# Reading a helical minibinder against a DjlA N-terminal domain, edit by edit

The target is the co-chaperone DjlA N-terminal domain-containing protein from a Nitrospirota bacterium.

Target sequence: MSDQQQYRREDLEKIFTACIAMSTLDGEIHLDEIKPVVSFIEGRWQSGYGDINKLSEEANESALEILKSHSLYKSLGGIAESLSGSLDQGQKDAVLKLLSTVLHADGEGHEMEHGMYDIFTRKFEA

Starting binder sequence: SMSEEEFQKFVKERAAKARLRLSKAVEERKKEVKKMLEENKNLTEEEKEKLRKELKSLELMAGIFDLKSLKKLLQ

Modelled complex:
Amino acid sequence: MSDQQQYRREDLEKIFTACIAMSTLDGEIHLDEIKPVVSFIEGRWQSGYGDINKLSEEANESALEILKSHSLYKSLGGIAESLSGSLDQGQKDAVLKLLSTVLHADGEGHEMEHGMYDIFTRKFEA
Amino acid sequence: SMSEEEFQKFVKERAAKARLRLSKAVEERKKEVKKMLEENKNLTEEEKEKLRKELKSLELMAGIFDLKSLKKLLQ
């Protein structure tokens, strides 16, 4: 299923936030492994959403707050629940594929990153 | 299993390592792409356009993975 329907700006921000948080937890992630995340956002960006750099700043600030908190999984669970209520199935499949790319960046994935991915799969199946 | 304090330290250390490495890689690649666009006279217009698109993406990443953001994480 393709993700042909337009994403909401708010949902693109949440997707970006989750990807930034997950990718920066992987201490071994490389530039060419993070580029698909940026390409995902750029490829789905519409001119009416405003400045993409402002969205990236907002997503990064949200990701930093998540990473600094003691409730990392709870925060990501909230993002997953919001996206589950907003995205159609093709969009959910595309987001899970993107997150899997981030998870497997160094070929092993850590237990923590697998736990975060599992949050999204569970919420998207509900 | 980790204590909450050990978990938070682990998260911060890994995130800081990743952000520092990505920040360096982004800046190095940006310099390389700019140099290619300015100096390589053998590039086709298609190749130049691909490099311009990559540069746009790298500028976006530079705003995310800069040293200021690393400082905020470590506070």

Every structure and every effect on binding described here was computed with a structure prediction model, and none was measured in the laboratory.

## 1. E to L at position 4

The first mutant, built on the starting design as the parent, carried E to L at position 4. Our calculations indicated that this edit disfavored complex formation with the target, by a plain margin. In the parent, E4 lay near the start of the binder's helix 1, against the target's H70. The mutant's modelled pose was too uncertain to read new contacts from. One likely reason is that leucine lacks the charge and polarity that suit glutamate to a histidine. The parent was kept.

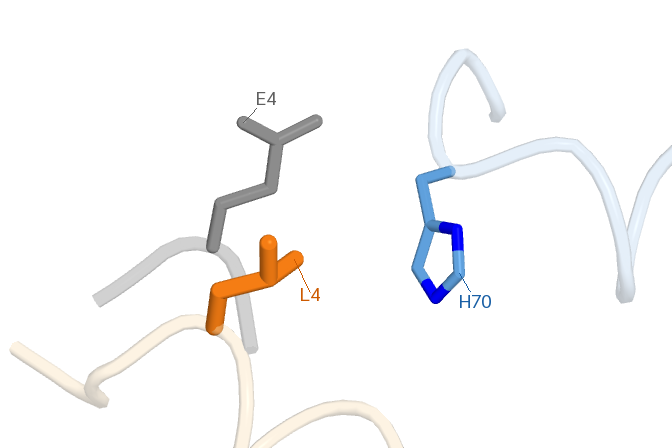
Close-up of E to L at position 4 near the target's H70, with the old side chain in gray, the new one in orange and the target's residues in blue. Throughout, dashed lines are the polar contacts of just the one model drawn; the text goes by what most predictions agree on, which may be fewer bonds.

## 2. E to D at position 4, with I to P at position 64

This mutant combined E to D at position 4 with I to P at position 64. The pair was predicted to make the binder far less sticky toward the target. I64, in helix 2, had sat among the target's F16, I20, S56 and N60, and its backbone hydrogen-bonded to N60. No dependable pose emerged for the mutant. Proline tends to disrupt helices, which may account for much of the damage, though the pair was not separated. The parent stayed in place.

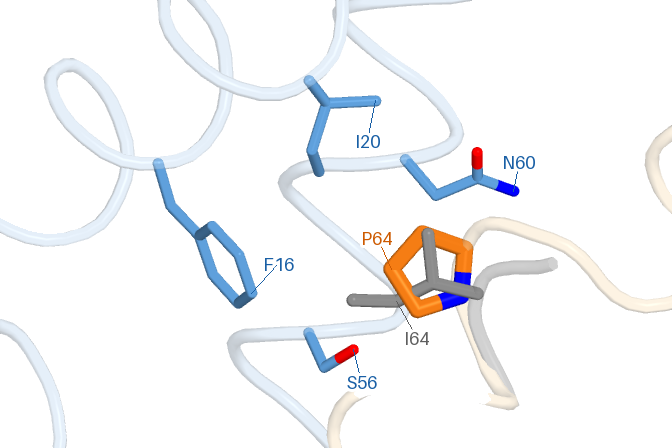
Close-up of I to P at position 64, with the target's F16, I20, S56 and N60.

## 3. R to K at position 14, with R to M at position 21

Here R to K at position 14 was joined by R to M at position 21. For the binder carrying both, the predicted association with the target was plainly disfavored relative to the parent. In helix 1, the R14 side chain had hydrogen-bonded to the backbone of the target's L25 and rested on L25 and H110. The R21 side chain had reached the backbone of G27 and E28, and also H30. The mutant's pose was unreliable, so its contacts say little. Methionine cannot replace arginine's charge beside the acidic E28, a probable part of the loss. Neither edit was carried forward.

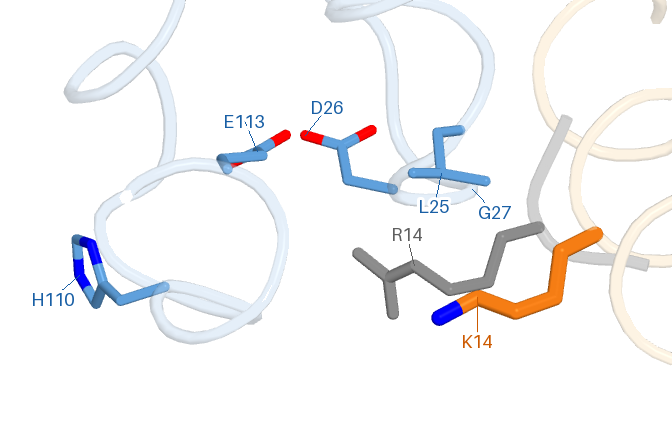
Close-up of R to K at position 14, with the target's L25, D26, G27, H110 and E113.

## 4. L to I at position 60

Consider L to I at position 60, made alone. It was predicted to help binding to the target, by a plain margin. L60, in helix 2, had touched the target's I52, N53 and S56. I60 kept I52 and gained V38 and E42, while the backbone at position 60 now hydrogen-bonded to N53 and S56. Isoleucine is as greasy as leucine but differently shaped, and that shape may suit this surface better. Some helix 1 contacts also shifted, with Q8 moving from H70 to K68. This mutant became the parent.

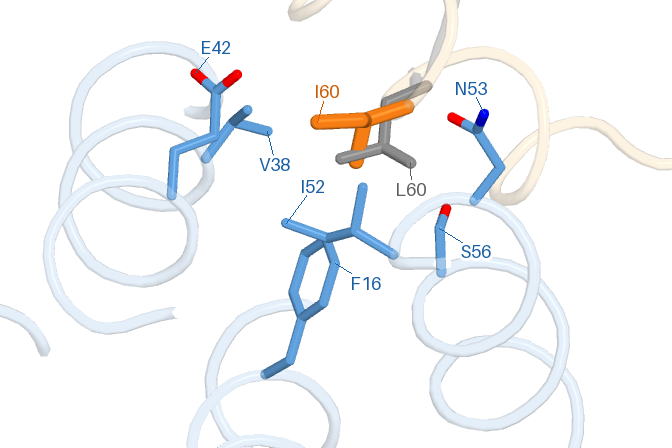
Close-up of L to I at position 60, with the target's F16, V38, E42, I52, N53 and S56.

## 5. R to K at position 14, with E to K at position 54

The next mutant paired R to K at position 14 with E to K at position 54. Our calculations indicated that the pair strongly disfavored complex formation with the target. In the parent, the R14 side chain hydrogen-bonded to the backbone of the target's L25 and D26, and E54, in helix 2, formed a salt bridge with K35. The mutant gave no trustworthy pose. Lysine at position 54 would set positive charge against positive charge at K35, a plausible contributor. The parent was unchanged.

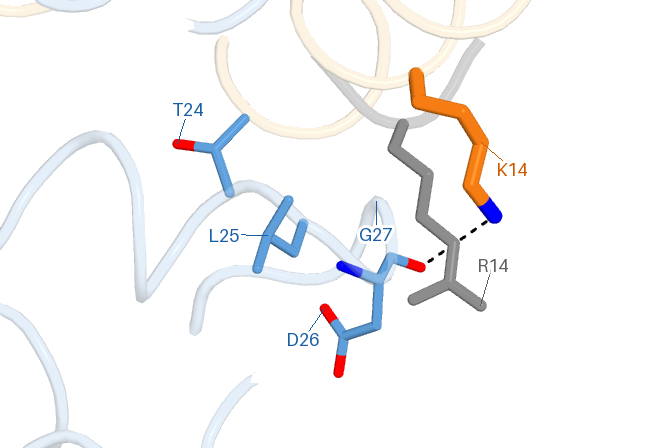
Close-up of R to K at position 14, with the target's T24, L25, D26 and G27.

## 6. Q to M at position 8, with F to D at position 10

This mutant carried Q to M at position 8 and F to D at position 10, both in helix 1. It was predicted to be far less sticky toward the target. Q8 had packed against the target's K68 and hydrogen-bonded through its side chain to the K68 backbone; M8 leaned on L67 instead. F10 had covered M112, but D10 held no lasting contact. A small, charged aspartate is a poor substitute for an aromatic ring beside methionine, which probably mattered. R14 also lost its hydrogen bond to the L25 backbone. The parent was retained.

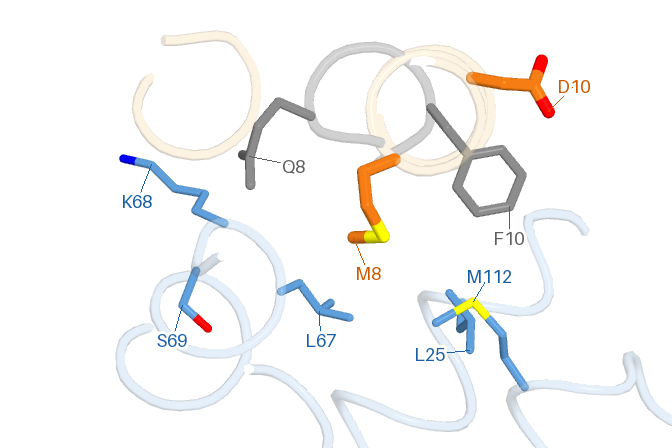
Close-up of Q to M at position 8 and F to D at position 10, with the target's L25, L67, K68, S69 and M112.

## 7. E to N at position 59, with M to Y at position 61

Two helix 2 edits came together: E to N at position 59 and M to Y at position 61. For the binder carrying them, the predicted association with the target was heavily disfavored relative to the parent. E59 had made only slight contact with the target's N53. M61 was more deeply involved, lying against L31, I34, K35 and V38. The mutant's pose could not be relied on. Tyrosine is bulkier and stiffer than methionine, and may not have fitted among those residues. Neither edit was kept.

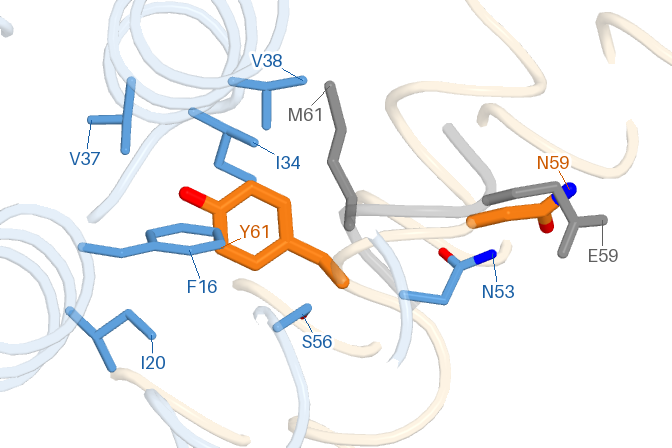
Close-up of M to Y at position 61 and E to N at position 59, with the target's F16, I20, I34, V37, V38, N53 and S56.

## 8. R to Y at position 19, with V to T at position 26

Next came R to Y at position 19 with V to T at position 26, both in helix 1. Together they were predicted to help binding to the target, plainly so. R19 had hydrogen-bonded to the target's T24 and N60 and packed on L64. Y19 kept the hydrogen bond to N60 and packed on both T24 and L64. Tyrosine's mix of aromatic surface and polar hydroxyl may suit this mixed patch. Position 26 only grazed L31 before and after. Elsewhere, F7 gained L72, and the Q8 side chain hydrogen-bonded to the S69 backbone. The pair was carried forward as the new parent.

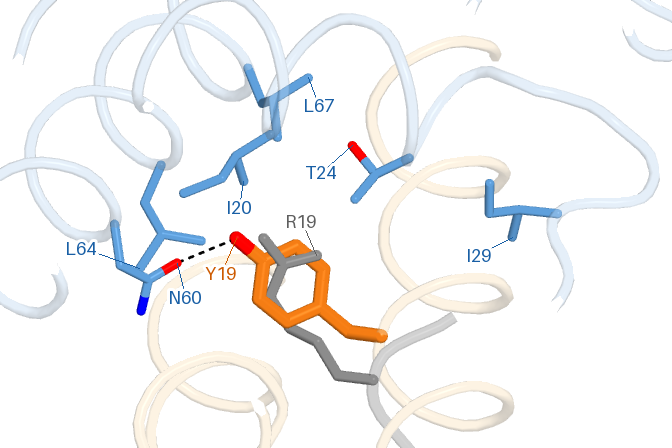
Close-up of R to Y at position 19, with the target's I20, T24, I29, N60, L64 and L67.

## 9. E to S at position 4, with V to M at position 11

This mutant joined E to S at position 4 to V to M at position 11. Our calculations indicated that the pair was roughly neutral toward complex formation with the target. E4 had made only slight contact with the target's H70, and S4 made none that lasted. V11 had packed on L25 and L67; M11 kept L25 and exchanged L67 for M112. Swapping one greasy side chain for another probably preserved the character of that contact. The parent was kept.

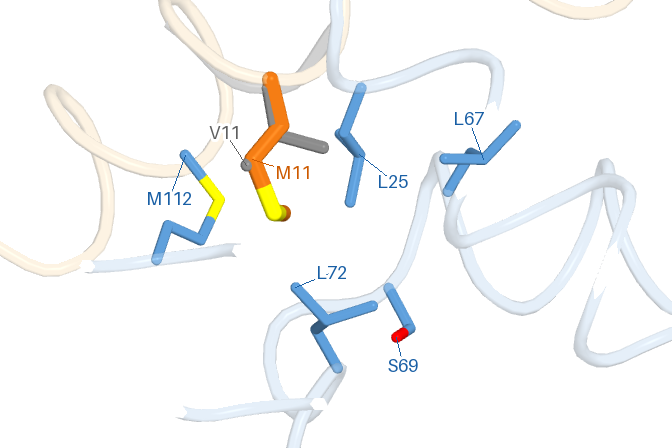
Close-up of V to M at position 11, with the target's L25, L67, S69, L72 and M112.

## 10. R to K at position 14, with L to Y at position 73

R to K at position 14 was now tried with L to Y at position 73, in helix 3. The mutant was predicted to be plainly less sticky toward the target. K14 still packed on the target's L25 but lost the side-chain hydrogen bonds that R14 had made to the backbone of L25 and E108. Y73 kept L64, added L67 and K68, and hydrogen-bonded through its side chain to the L67 backbone. Those gains did not make up the difference, perhaps because lysine has fewer hydrogen-bonding groups than arginine. The parent stood.

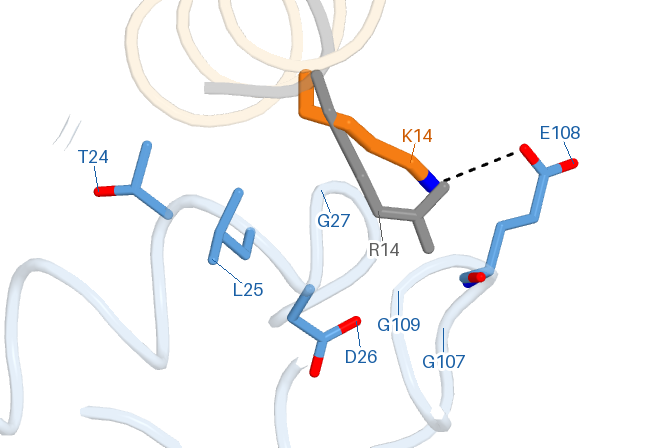
Close-up of R to K at position 14, with the target's T24, L25, D26, G27, G107, E108 and G109.

## 11. E to R at position 54, with G to D at position 63

This helix 2 mutant held E to R at position 54 and G to D at position 63. For the binder carrying both, the predicted association with the target was plainly disfavored relative to the parent. E54 had formed a salt bridge with the target's K35; R54 instead placed a like charge near it. That reversal from attraction to repulsion is a reasonable explanation, although D63, which only skimmed N53 and N60, was never tested alone. The parent remained.

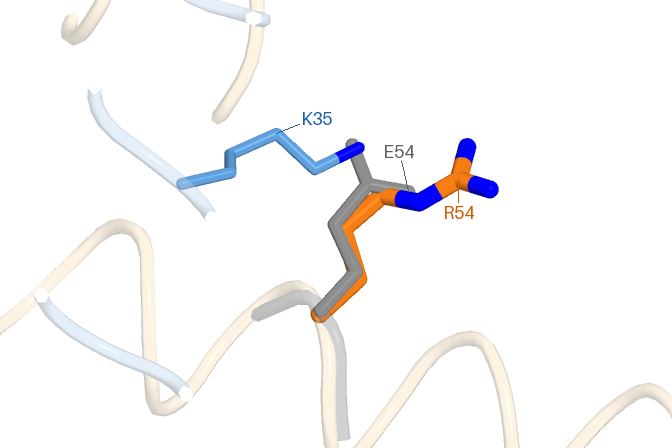
Close-up of E to R at position 54 beside the target's K35.

## 12. R to K at position 14, with A to Y at position 15

Take R to K at position 14 together with A to Y at position 15. The pair was predicted to hurt binding to the target badly. K14 kept a side-chain hydrogen bond to the backbone of the target's L25. A15 had touched only L67, whereas Y15 met I20, T24, L64 and L67 and hydrogen-bonded to N60. Yet the whole binder shifted, and F7 left L72 and M112 for K68 and H70. Tyrosine's bulk in place of a small alanine may have forced that move. Neither edit was adopted.

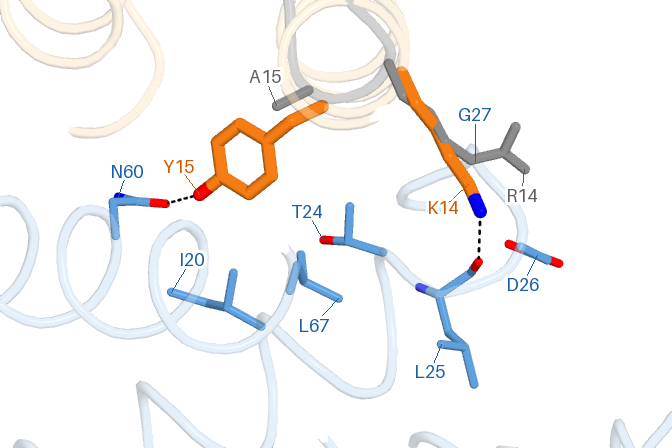
Close-up of R to K at position 14 and A to Y at position 15, with the old binder laid onto the new pose and the target's I20, T24, L25, D26, G27, N60 and L67 shown.

## 13. R to I at position 14, with R to H at position 29

The next helix 1 pair was R to I at position 14 and R to H at position 29. Our calculations indicated that it strongly disfavored complex formation with the target. The R14 side chain had hydrogen-bonded to the backbone of the target's L25 and E108. R29 had packed on L31, with its charge uncomfortably near K35. No reliable pose was found for the mutant. Isoleucine's side chain cannot hydrogen-bond at all, a likely share of the cost. The parent was left as it was.

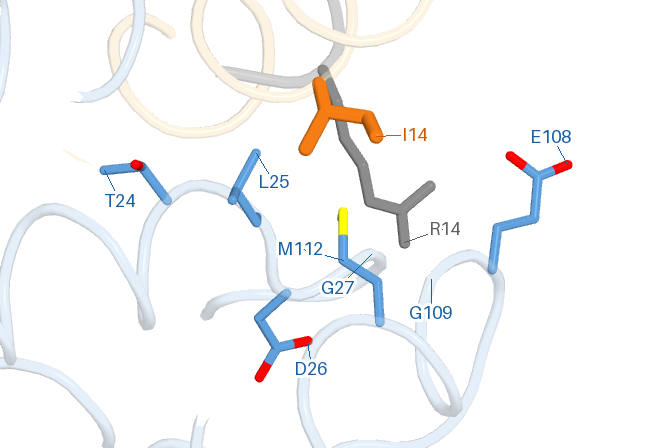
Close-up of R to I at position 14, laid onto the earlier design's pose, with the target's T24, L25, D26, G27, E108, G109 and M112.

## 14. Q to L at position 8, with I to Q at position 60

This mutant combined Q to L at position 8 with I to Q at position 60. It was predicted to be far less sticky toward the target. The Q8 side chain had hydrogen-bonded to the backbone of the target's S69 and packed on H70, while I60 had packed on V38, E42 and I52. The mutant's pose was too doubtful to interpret. Polar glutamine is an unlikely match for the greasy V38 and I52, though the two edits were not told apart. The parent was preserved.

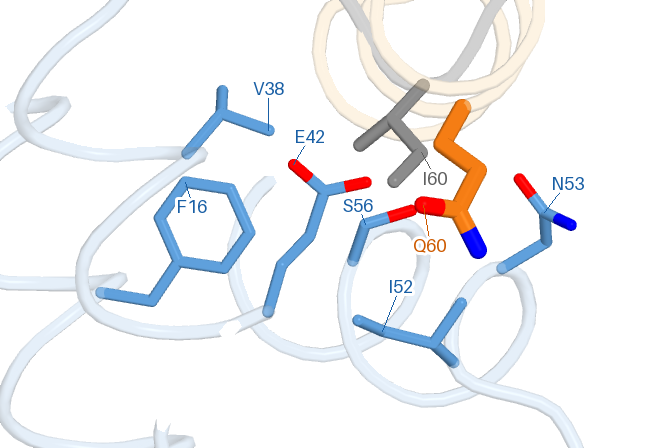
Close-up of I to Q at position 60, laid onto the earlier design's pose, with the target's F16, V38, E42, I52, N53 and S56.

## 15. Q to V at position 8, with G to R at position 63

Here Q to V at position 8 accompanied G to R at position 63. For the binder carrying both, the predicted association with the target was plainly favored over the parent. V8 still packed on the target's H70 but gave up the hydrogen bond to the S69 backbone. G63 had merely brushed N60; R63 packed on N53 and formed a salt bridge with E57. That new pairing of opposite charges may explain the gain, but the edits were not separated. I60 also reached F16. This mutant became the parent.

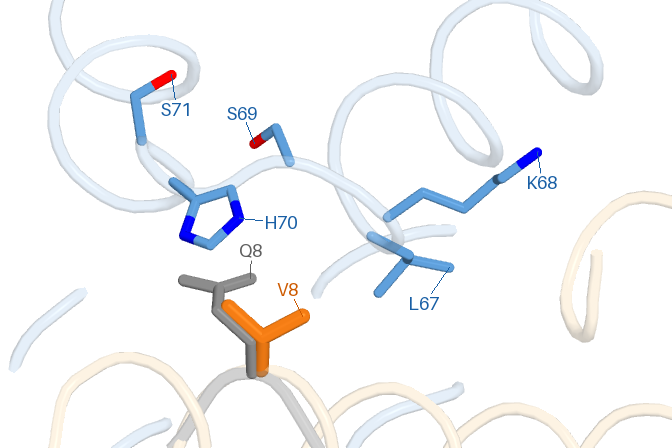
Close-up of Q to V at position 8, with the target's L67, K68, S69, H70 and S71.

## 16. K to M at position 12, with S to K at position 69

Consider K to M at position 12 with S to K at position 69. The pair was predicted to hurt binding to the target severely. M12, in helix 1, still packed on the target's K68, as K12 had. S69, in helix 3, had hydrogen-bonded to N60 and packed on L64; K69 made only faint contact with E57, N60 and L64. The longer lysine probably fitted poorly where a small serine had sat. Contacts from A15 to L67 and from I60 to F16 also vanished. The parent was kept.

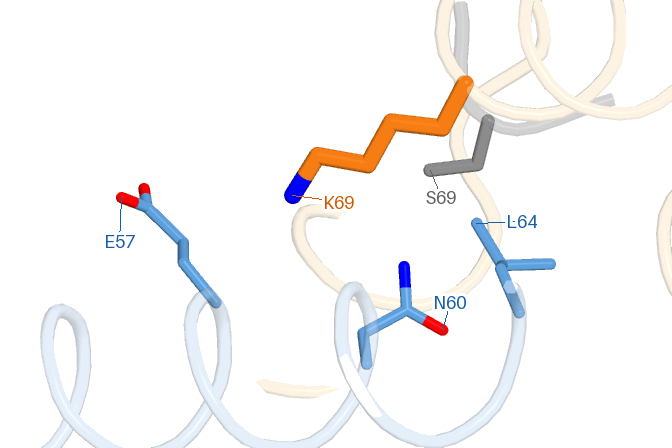
Close-up of S to K at position 69, with the target's E57, N60 and L64.

## 17. F to Y at position 10

F to Y at position 10 was made alone. Our calculations indicated that it was close to neutral toward complex formation with the target. Like F10, Y10 packed on the target's M112. Both side chains are aromatic and similar in size, which fits the small effect. The parent was not replaced.

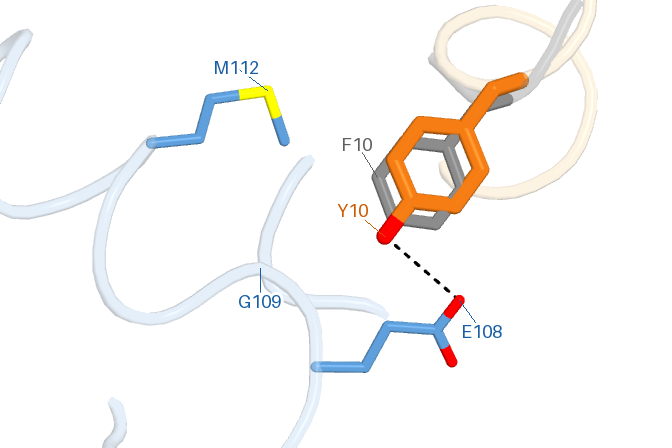
Close-up of F to Y at position 10, with the target's E108, G109 and M112.

## 18. F to K at position 7

Another single edit, F to K at position 7, was predicted to leave the binder about as sticky toward the target as before. F7 had packed on the target's L72, Y73 and M112, and K7 held no lasting contact. Meanwhile F10 gained G109 and V11 gained M112, which may have offset the loss; the contacts do not settle it. The parent continued unchanged.

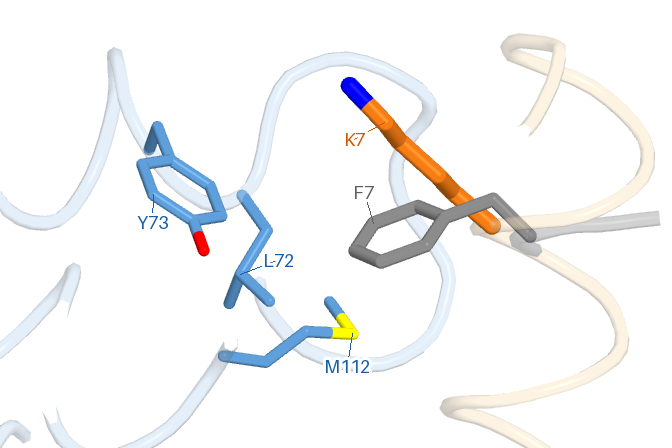
Close-up of F to K at position 7, with the target's L72, Y73 and M112.

## 19. E to D at position 5, with K to A at position 56

This mutant carried E to D at position 5 and K to A at position 56. For the binder with both edits, the predicted association with the target was about on par with the parent. D5 formed a hydrogen bond to the target's H70 that E5 had lacked, while position 56 only grazed E42 either way. The contacts do not show why the added bond brought no gain. The parent was retained.

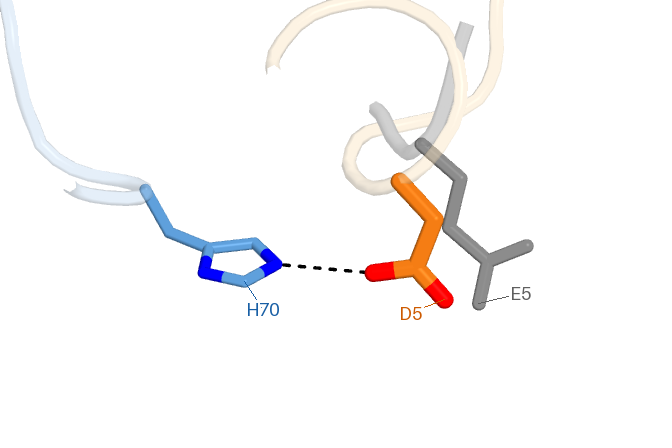
Close-up of E to D at position 5 beside the target's H70.

## The final design

The best design was therefore the mutant from section 15, with L60I, R19Y, V26T, Q8V and G63R together. It was predicted to bind far better than the starting design, through a confidently modelled interface.

Final binder sequence: SMSEEEFVKFVKERAAKAYLRLSKATEERKKEVKKMLEENKNLTEEEKEKLRKELKSLEIMARIFDLKSLKKLLQ

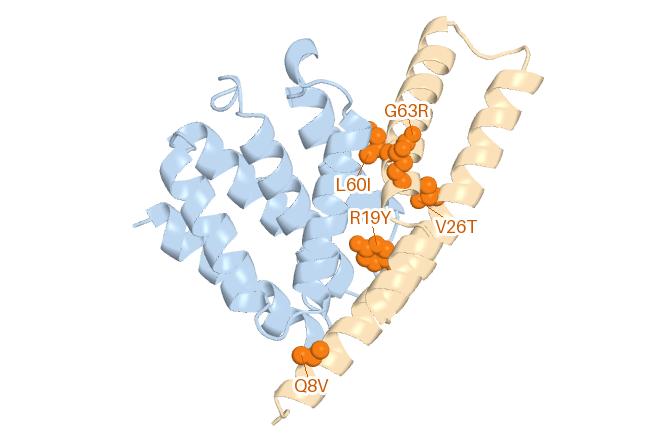
The whole final complex, with the target in pale blue, the binder in pale orange and the side chains that differ from the start as orange spheres.

## What this target wants from a binder

The predictions favor a greasy core from helix 2. Position 60 is the clearest case: isoleucine alone improved on leucine against the target's I52, while glutamine appeared in a failed pair. Methionine at 61 and isoleucine at 64 look worth keeping, since tyrosine and proline there came in poor pairs.

Charge should answer charge. An acid at 54 faces the target's K35, and both mutants with a basic residue there did worse. Arginine at 63 met E57 in a successful pair, whereas aspartate appeared in a losing one.

In helix 1, the predictions favor arginine at 14, which reaches the target's backbone near L25. Every mutant that changed it lost ground, though always with a second edit present. Tyrosine at 19 suits T24, N60 and L64, and an aromatic at 10 suits M112. Small residues seem preferable at 15 and 69, again judged only from pairs.

Other positions are looser or unresolved. Position 7 tolerated lysine. At position 4, leucine alone did harm, yet serine passed in a neutral pair. At position 8, valine belonged to a winning pair, and methionine and leucine to losing ones. Above all, new contacts are no guarantee: tyrosine at 15 and at 73 each gained several in mutants that were still predicted to bind worse.